The target was nucleoid-associated protein TBR22_10830 from Acidobacteriota.

Target sequence: MTKADQTGIPKAEGRMTKADEVQMNIQKMMQQAQQMQEKMQRQMAETVIEATAGGGLVSVKVNGAKQLLAITLDPEAVNKDDVEMLQDAILAAVQDAQRKADEKMNSTMSGMLGGLKLPGM

Starting nanobody (VHH) sequence: QVQLVESGGGLVQAGGSLRLSCAASGNNFFFSIRGWYRQTPGSQRELVATILIKAGSDAGNTNYVDSVKGRFTISGDNAKNTVYLQMSSLKPEDTAVYYCNLLGLSRSTFRLEDYWGQGTQVTVSS

Co-folded model of the target and the binder:
Amino acid sequence: MTKADQTGIPKAEGRMTKADEVQMNIQKMMQQAQQMQEKMQRQMAETVIEATAGGGLVSVKVNGAKQLLAITLDPEAVNKDDVEMLQDAILAAVQDAQRKADEKMNSTMSGMLGGLKLPGM
Amino acid sequence: QVQLVESGGGLVQAGGSLRLSCAASGNNFFFSIRGWYRQTPGSQRELVATILIKAGSDAGNTNYVDSVKGRFTISGDNAKNTVYLQMSSLKPEDTAVYYCNLLGLSRSTFRLEDYWGQGTQVTVSS
């Protein structure tokens, strides 16, 4: 595989001659795949997942791309004599939120695929 | 990263048959478009056949270029992450390096990822 062909053949635009039916089917397939990727990227940015830990005293929010958006601490979660417990609670909440984000995004994509037929395929 | 490994190429007489295989090292995609392409020296790589693989389904829509319709059949085995190209009634003009391709929407990145095999030589003699 050459560097010049990283995006090449699936787009079919580099062909010297047209087999009109095949080229149209490939182009439609590629367009739909790109549209699904774009829709999914938008959905990832717009989806917000919240998770809690420490008995609800620690809350975090991430988006569908697992980017951290917010950390909220109840003052009762803050104990200067046990910083490690707060650190553990924050880590647990972040990990839980990220797991939930993956589950949500996978479910969202599966639903999109169930309602969509790719042409020519 | 996914690796694609082709096998099954070789030398065959005109009118003969070969079955190419393309094993993928992973299947972490919502769907993939698996394909076979071929290339002769001095020419651009051309499409031969494609098959759509959806998560949770073994049935896939196929597509063929006119020059191979009725002679070649693409199929998949999702349990083995493998696609096949059954080539029959081979002609000298089918002589080429055959490459498999995987274009898939990754479950890990949610992006389209494009992978190619290293190619397998098919030579059809008169």

All structures were generated by a model, and all effects on binding were predicted from them rather than measured.

The first candidate, R107->S in the binder's CDR3, was predicted to leave binding about level with the starting design, which remained the reference. Arginine and serine alike only grazed target N106, so the long, charged side chain probably contributed little. The pose shifted and brought binder N63 against target V22, without evident benefit.

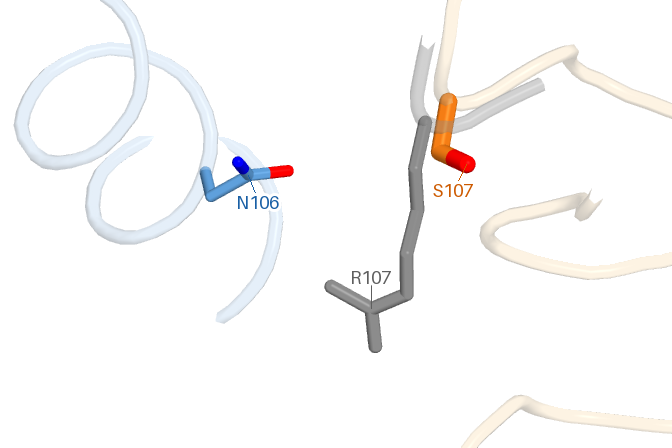
R107->S beside target N106, with the old side chain in gray, the new one in orange and the target in blue. Throughout, dashed lines are the polar contacts of just the one model drawn; some don't hold up in repeat predictions, and the text doesn't count them.

After I51->F in CDR2, the binder showed parity in predicted affinity with the reference, and I51 was kept. Neither side chain made lasting contact with the target, so the added aromatic ring apparently had nothing to offer the interface.

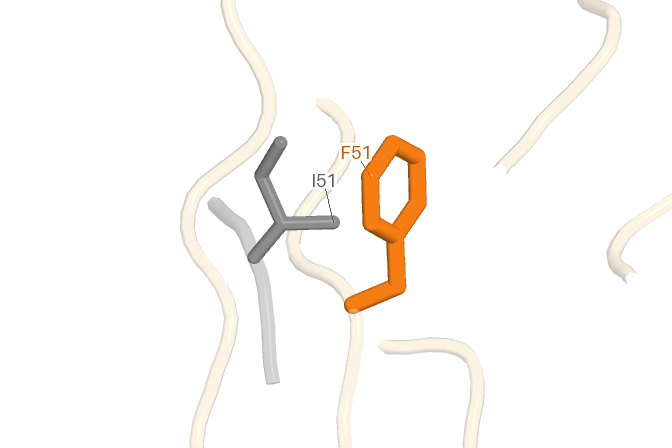
I51->F, with no target residue near enough to be drawn.

The outcome of F110->H in CDR3 was no real change in predicted binding, and the reference stood. Phenylalanine had rested against target M40, M44 and M105. The more polar histidine kept M44 and the backbone hydrogen bond to target Q41, and reached target A65. As the pose moved, binder F30 exchanged target L113 for M40, binder K54 hydrogen-bonded to the L113 backbone, and binder L105 left target M109. These gains and losses may have roughly cancelled.

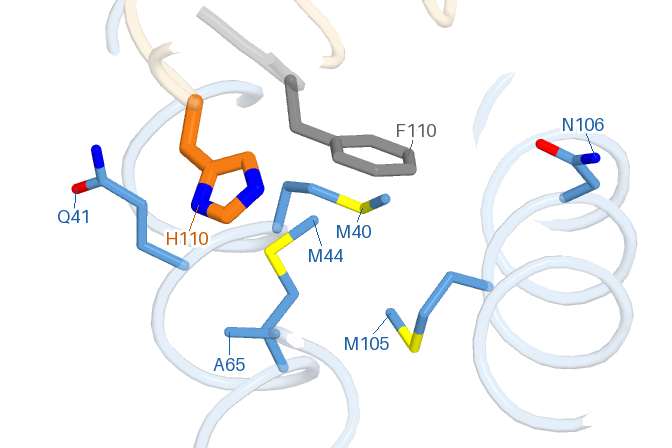
F110->H among target M40, Q41, M44, A65, M105 and N106.

The substitution N101->V in CDR3 worsened predicted binding and was dropped. N101 had no stable contact with the target, yet the valine candidate could not be placed with confidence. The contacts did not explain the loss, although a β-branched residue at the base of the loop might have altered its shape.

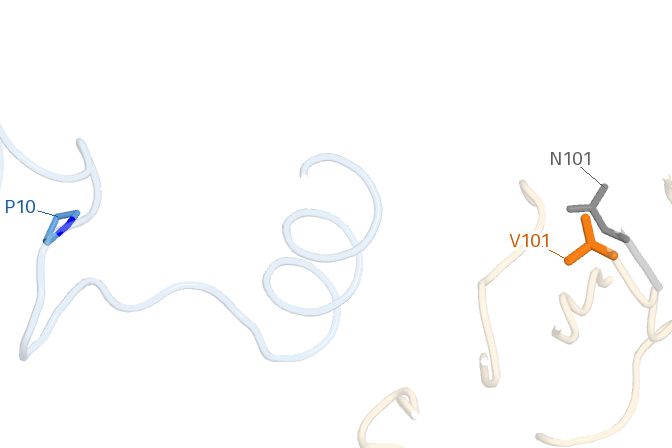
N101->V shown with target P10.

After I51->V, computed affinity was on a par with the reference, which was retained. Valine also stayed off the target, while binder F31 lost touch with target M36. With both a larger and a smaller hydrophobic residue tolerated, this CDR2 position seemed to have little influence on recognition.

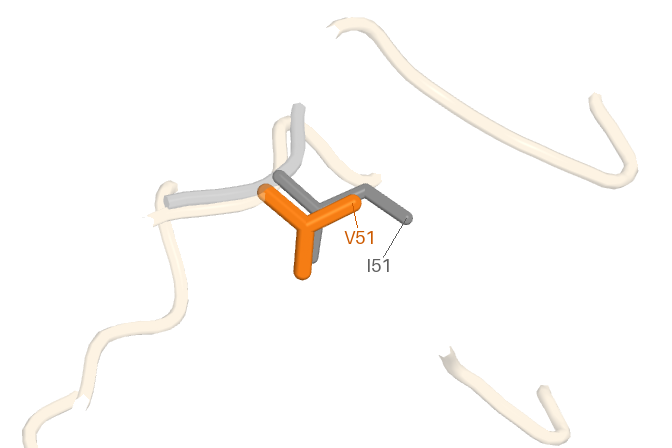
I51->V, with no target residue within drawing range.

The outcome of F31->R in CDR1 was a large loss of predicted binding, so F31 stayed. Its ring had sat against target A33, M36 and L113, and the arginine candidate yielded no reliable pose. A likely reason was that these nonpolar side chains could not compensate for burying a charge.

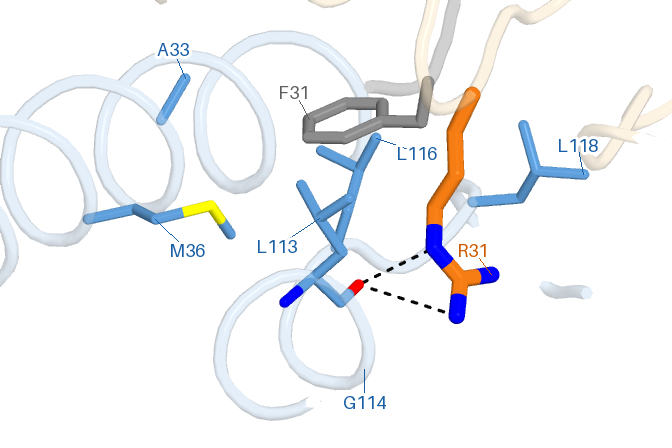
F31->R with target A33, M36, L113, G114, L116 and L118.

The candidate carrying F30->L, also in CDR1, was predicted to bind less well than the reference and was set aside. F30 had lain against target N106, M109 and L113, whereas the placement of the leucine candidate was uncertain. Because leucine is also hydrophobic, the loss suggested that the site needed the size or flat face of an aromatic ring.

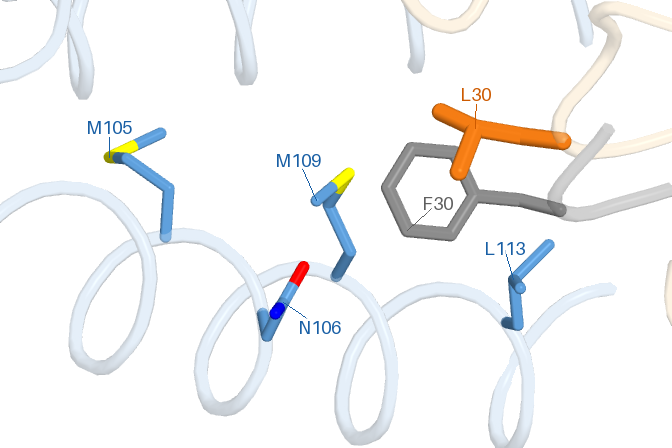
F30->L next to target M105, N106, M109 and L113.

After L112->A in CDR3, the binder roughly matched the reference in modelled affinity, and leucine was retained. L112 had contacted target A33 and Q37, with a backbone hydrogen bond to the latter, while alanine only brushed target M30 and Q34. In the shifted pose, binder F31 traded target M36 for M29 and M30, binder I33 replaced L47 against target I26, and binder F110 lost its bond to target Q41. The repacking may have made up for the shorter side chain.

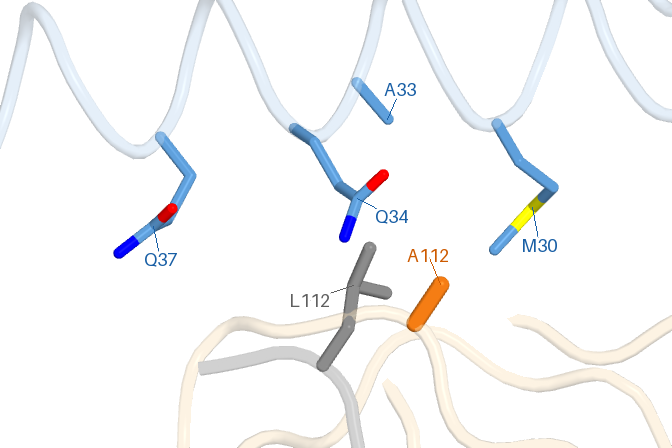
L112->A with target M30, A33, Q34 and Q37.

The outcome of D114->I in CDR3 was a loss of predicted binding, and the substitution was rejected. The aspartate had no persistent partner on the target, and the isoleucine candidate gave no trustworthy complex. The contacts offered no explanation, though the aspartate may have helped to support the loop.

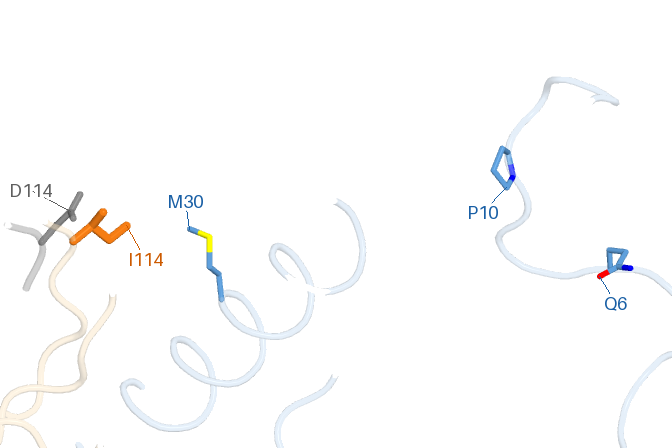
D114->I shown with target Q6, P10 and M30.

The substitution L105->E in CDR3 weakened predicted binding and was not kept. Leucine had fitted against target Q37 and M109, and the glutamate candidate could not be positioned reliably. A carboxylate there would probably have given up water without finding a positive partner.

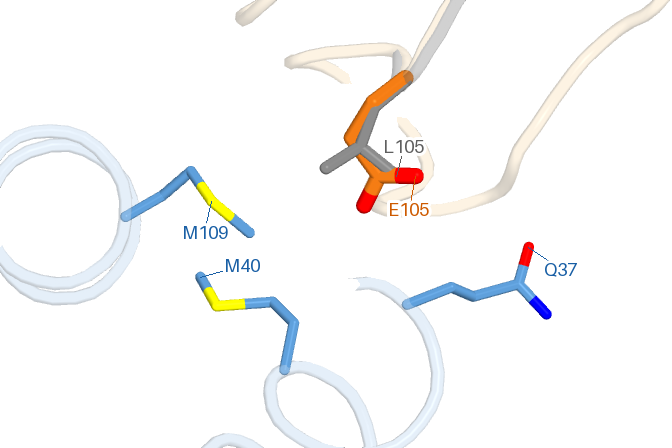
L105->E laid onto the earlier design's pose, with target Q37, M40 and M109.

After F31->Y, expected affinity remained about equal to that of the reference, which stayed in place. Tyrosine kept target L113 but exchanged A33 and M36 for L118. The pose shifted, bringing binder L47 and N63 to target V22 and binder V65 to target A19. Binder L47 left target I26, binder L112 stopped packing against target Q37, and binder F110 lost its bond to target Q41. Set beside the arginine result, this suggested that position 31 could accept a hydroxyl on an uncharged aromatic ring.

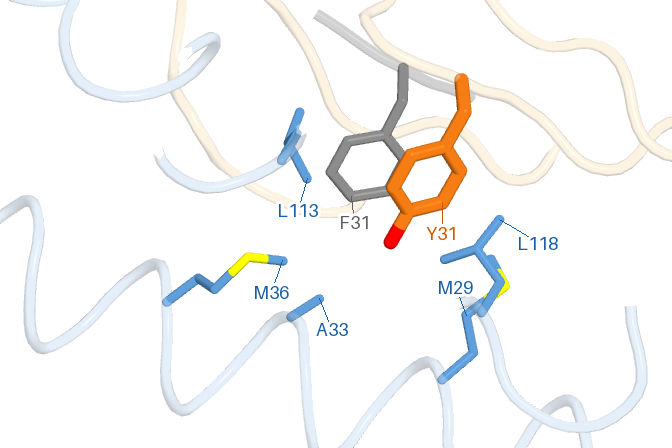
F31->Y among target M29, A33, M36, L113 and L118.

The outcome of R107->D was no appreciable change in computed binding, so the reference was unchanged. Aspartate, like arginine, only skimmed target N106. With a shift in pose, binder L47 gained target V22 and binder L112 lost its packing against target Q37. Positive, neutral and negative residues had now fared alike at position 107, consistent with a place on the rim of the interface.

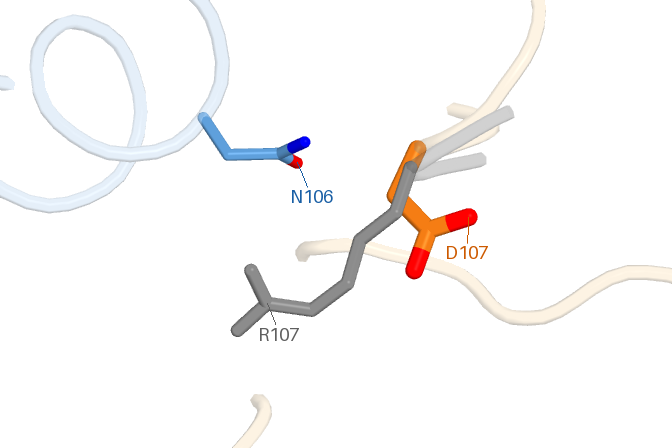
R107->D beside target N106.

The candidate with F30->R was predicted to bind far less well and was discarded. No dependable pose replaced the one in which F30 met target N106, M109 and L113. Arginine cost more than leucine had, plausibly because it both removed the ring and brought a charge to a largely nonpolar patch.

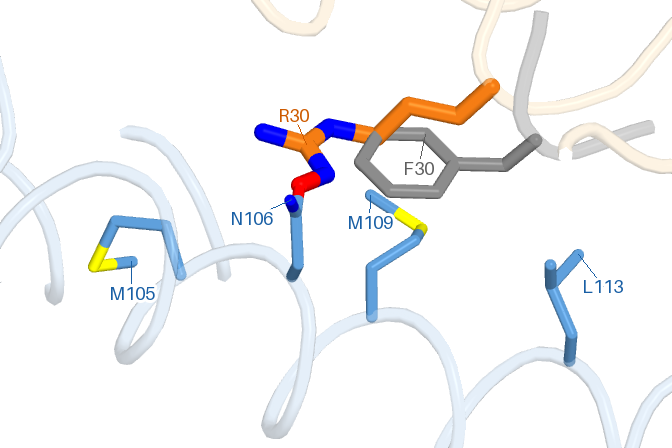
F30->R next to target M105, N106, M109 and L113.

After F30->W, the binder showed a large gain in predicted affinity and became the new reference. Tryptophan kept target N106 and M109, gave up L113, and reached M40 and M105. Its broader ring probably suited the flexible, polarizable methionines, in keeping with the losses for leucine and arginine. The pose also moved: binder L52 gained target L116, K54 met target L113 and N63 met target M121, while binder L105 left target M109.

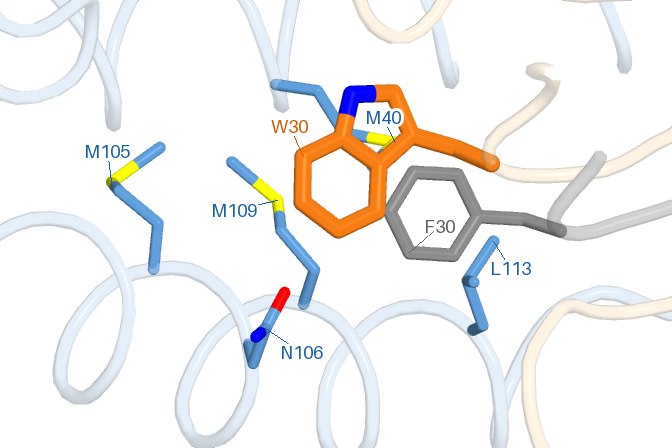
F30->W among target M40, M105, N106, M109 and L113.

The outcome of L112->R, made on the W30 reference, was a large loss of predicted binding, and it was not carried forward. Leucine had lain along target A33, Q34 and Q37, with a backbone hydrogen bond to Q37, but arginine held no steady contact. In the altered pose, binder W30 lost target M40, binder F31 moved from target M36 to M29 and M30, and binder I33 moved from target M29 to I26. Since alanine had been tolerated, albeit in the starting design, arginine's length or charge seemed a likelier cause than the absence of leucine.

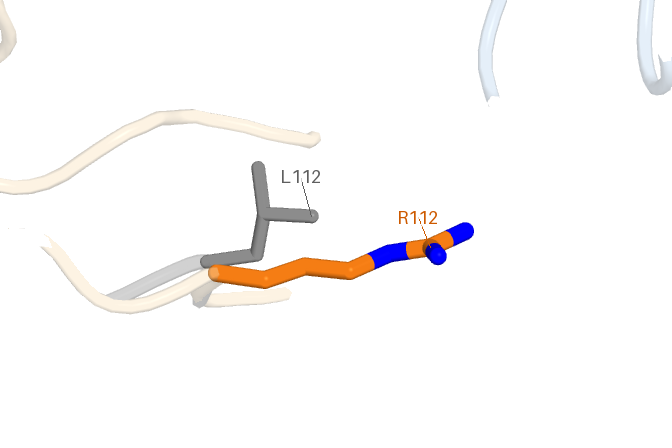
L112->R, with the old binder laid onto the new pose and no target residue near enough to be drawn.

The substitution L52->F in CDR2 improved predicted binding over the W30 reference and was adopted. Phenylalanine preserved leucine's contacts with target L116 and L118 and added M29, so the larger ring may have helped by bridging the target's loop and helix. The pose adjusted, with binder W30 regaining target L113 but leaving M40 and M105. Binder N61 met target M121, and binder N63 moved from that residue to target I26.

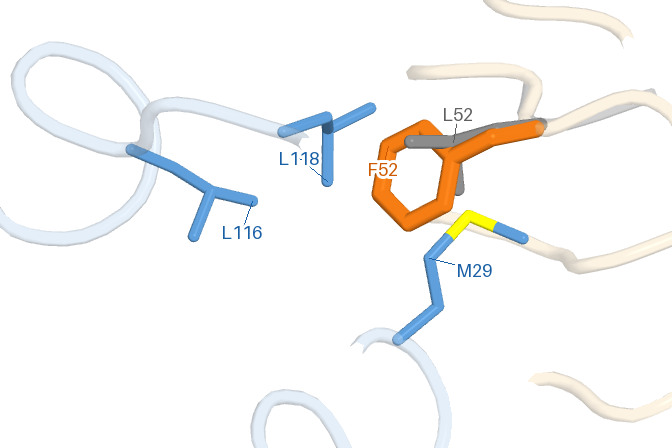
L52->F with target M29, L116 and L118, the old binder laid onto the new pose.

The best design overall was F30->W + L52->F. It had a confidently modelled interface and was predicted to bind far better than the starting design.

Final sequence: QVQLVESGGGLVQAGGSLRLSCAASGNNFWFSIRGWYRQTPGSQRELVATIFIKAGSDAGNTNYVDSVKGRFTISGDNAKNTVYLQMSSLKPEDTAVYYCNLLGLSRSTFRLEDYWGQGTQVTVSS

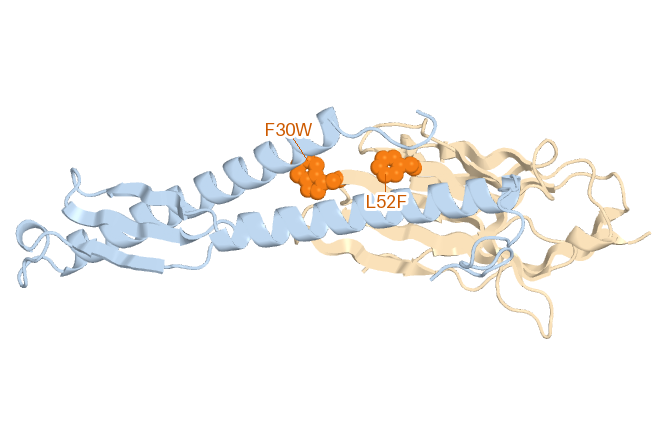
The whole final complex, with the target in pale blue, the binder in pale orange and the side chains of F30->W + L52->F as orange spheres.

Taken together, the predictions favored large, uncharged side chains against this target's methionine- and leucine-rich surface. On the binder, that meant tryptophan at 30 facing target N106, M109 and L113, phenylalanine or tyrosine at 31, phenylalanine at 52 spanning target M29, L116 and L118, and leucine rather than glutamate at 105. Binder F110 and L112 added packing and backbone hydrogen bonds to target Q41 and Q37, although they tolerated histidine and alanine, respectively. The substitutions tried at binder 51 and 107 made little difference. The predictions argued against arginine at 30, 31 or 112, against shrinking 30 to leucine, and against N101->V and D114->I, even though those positions had no steady contact with the target.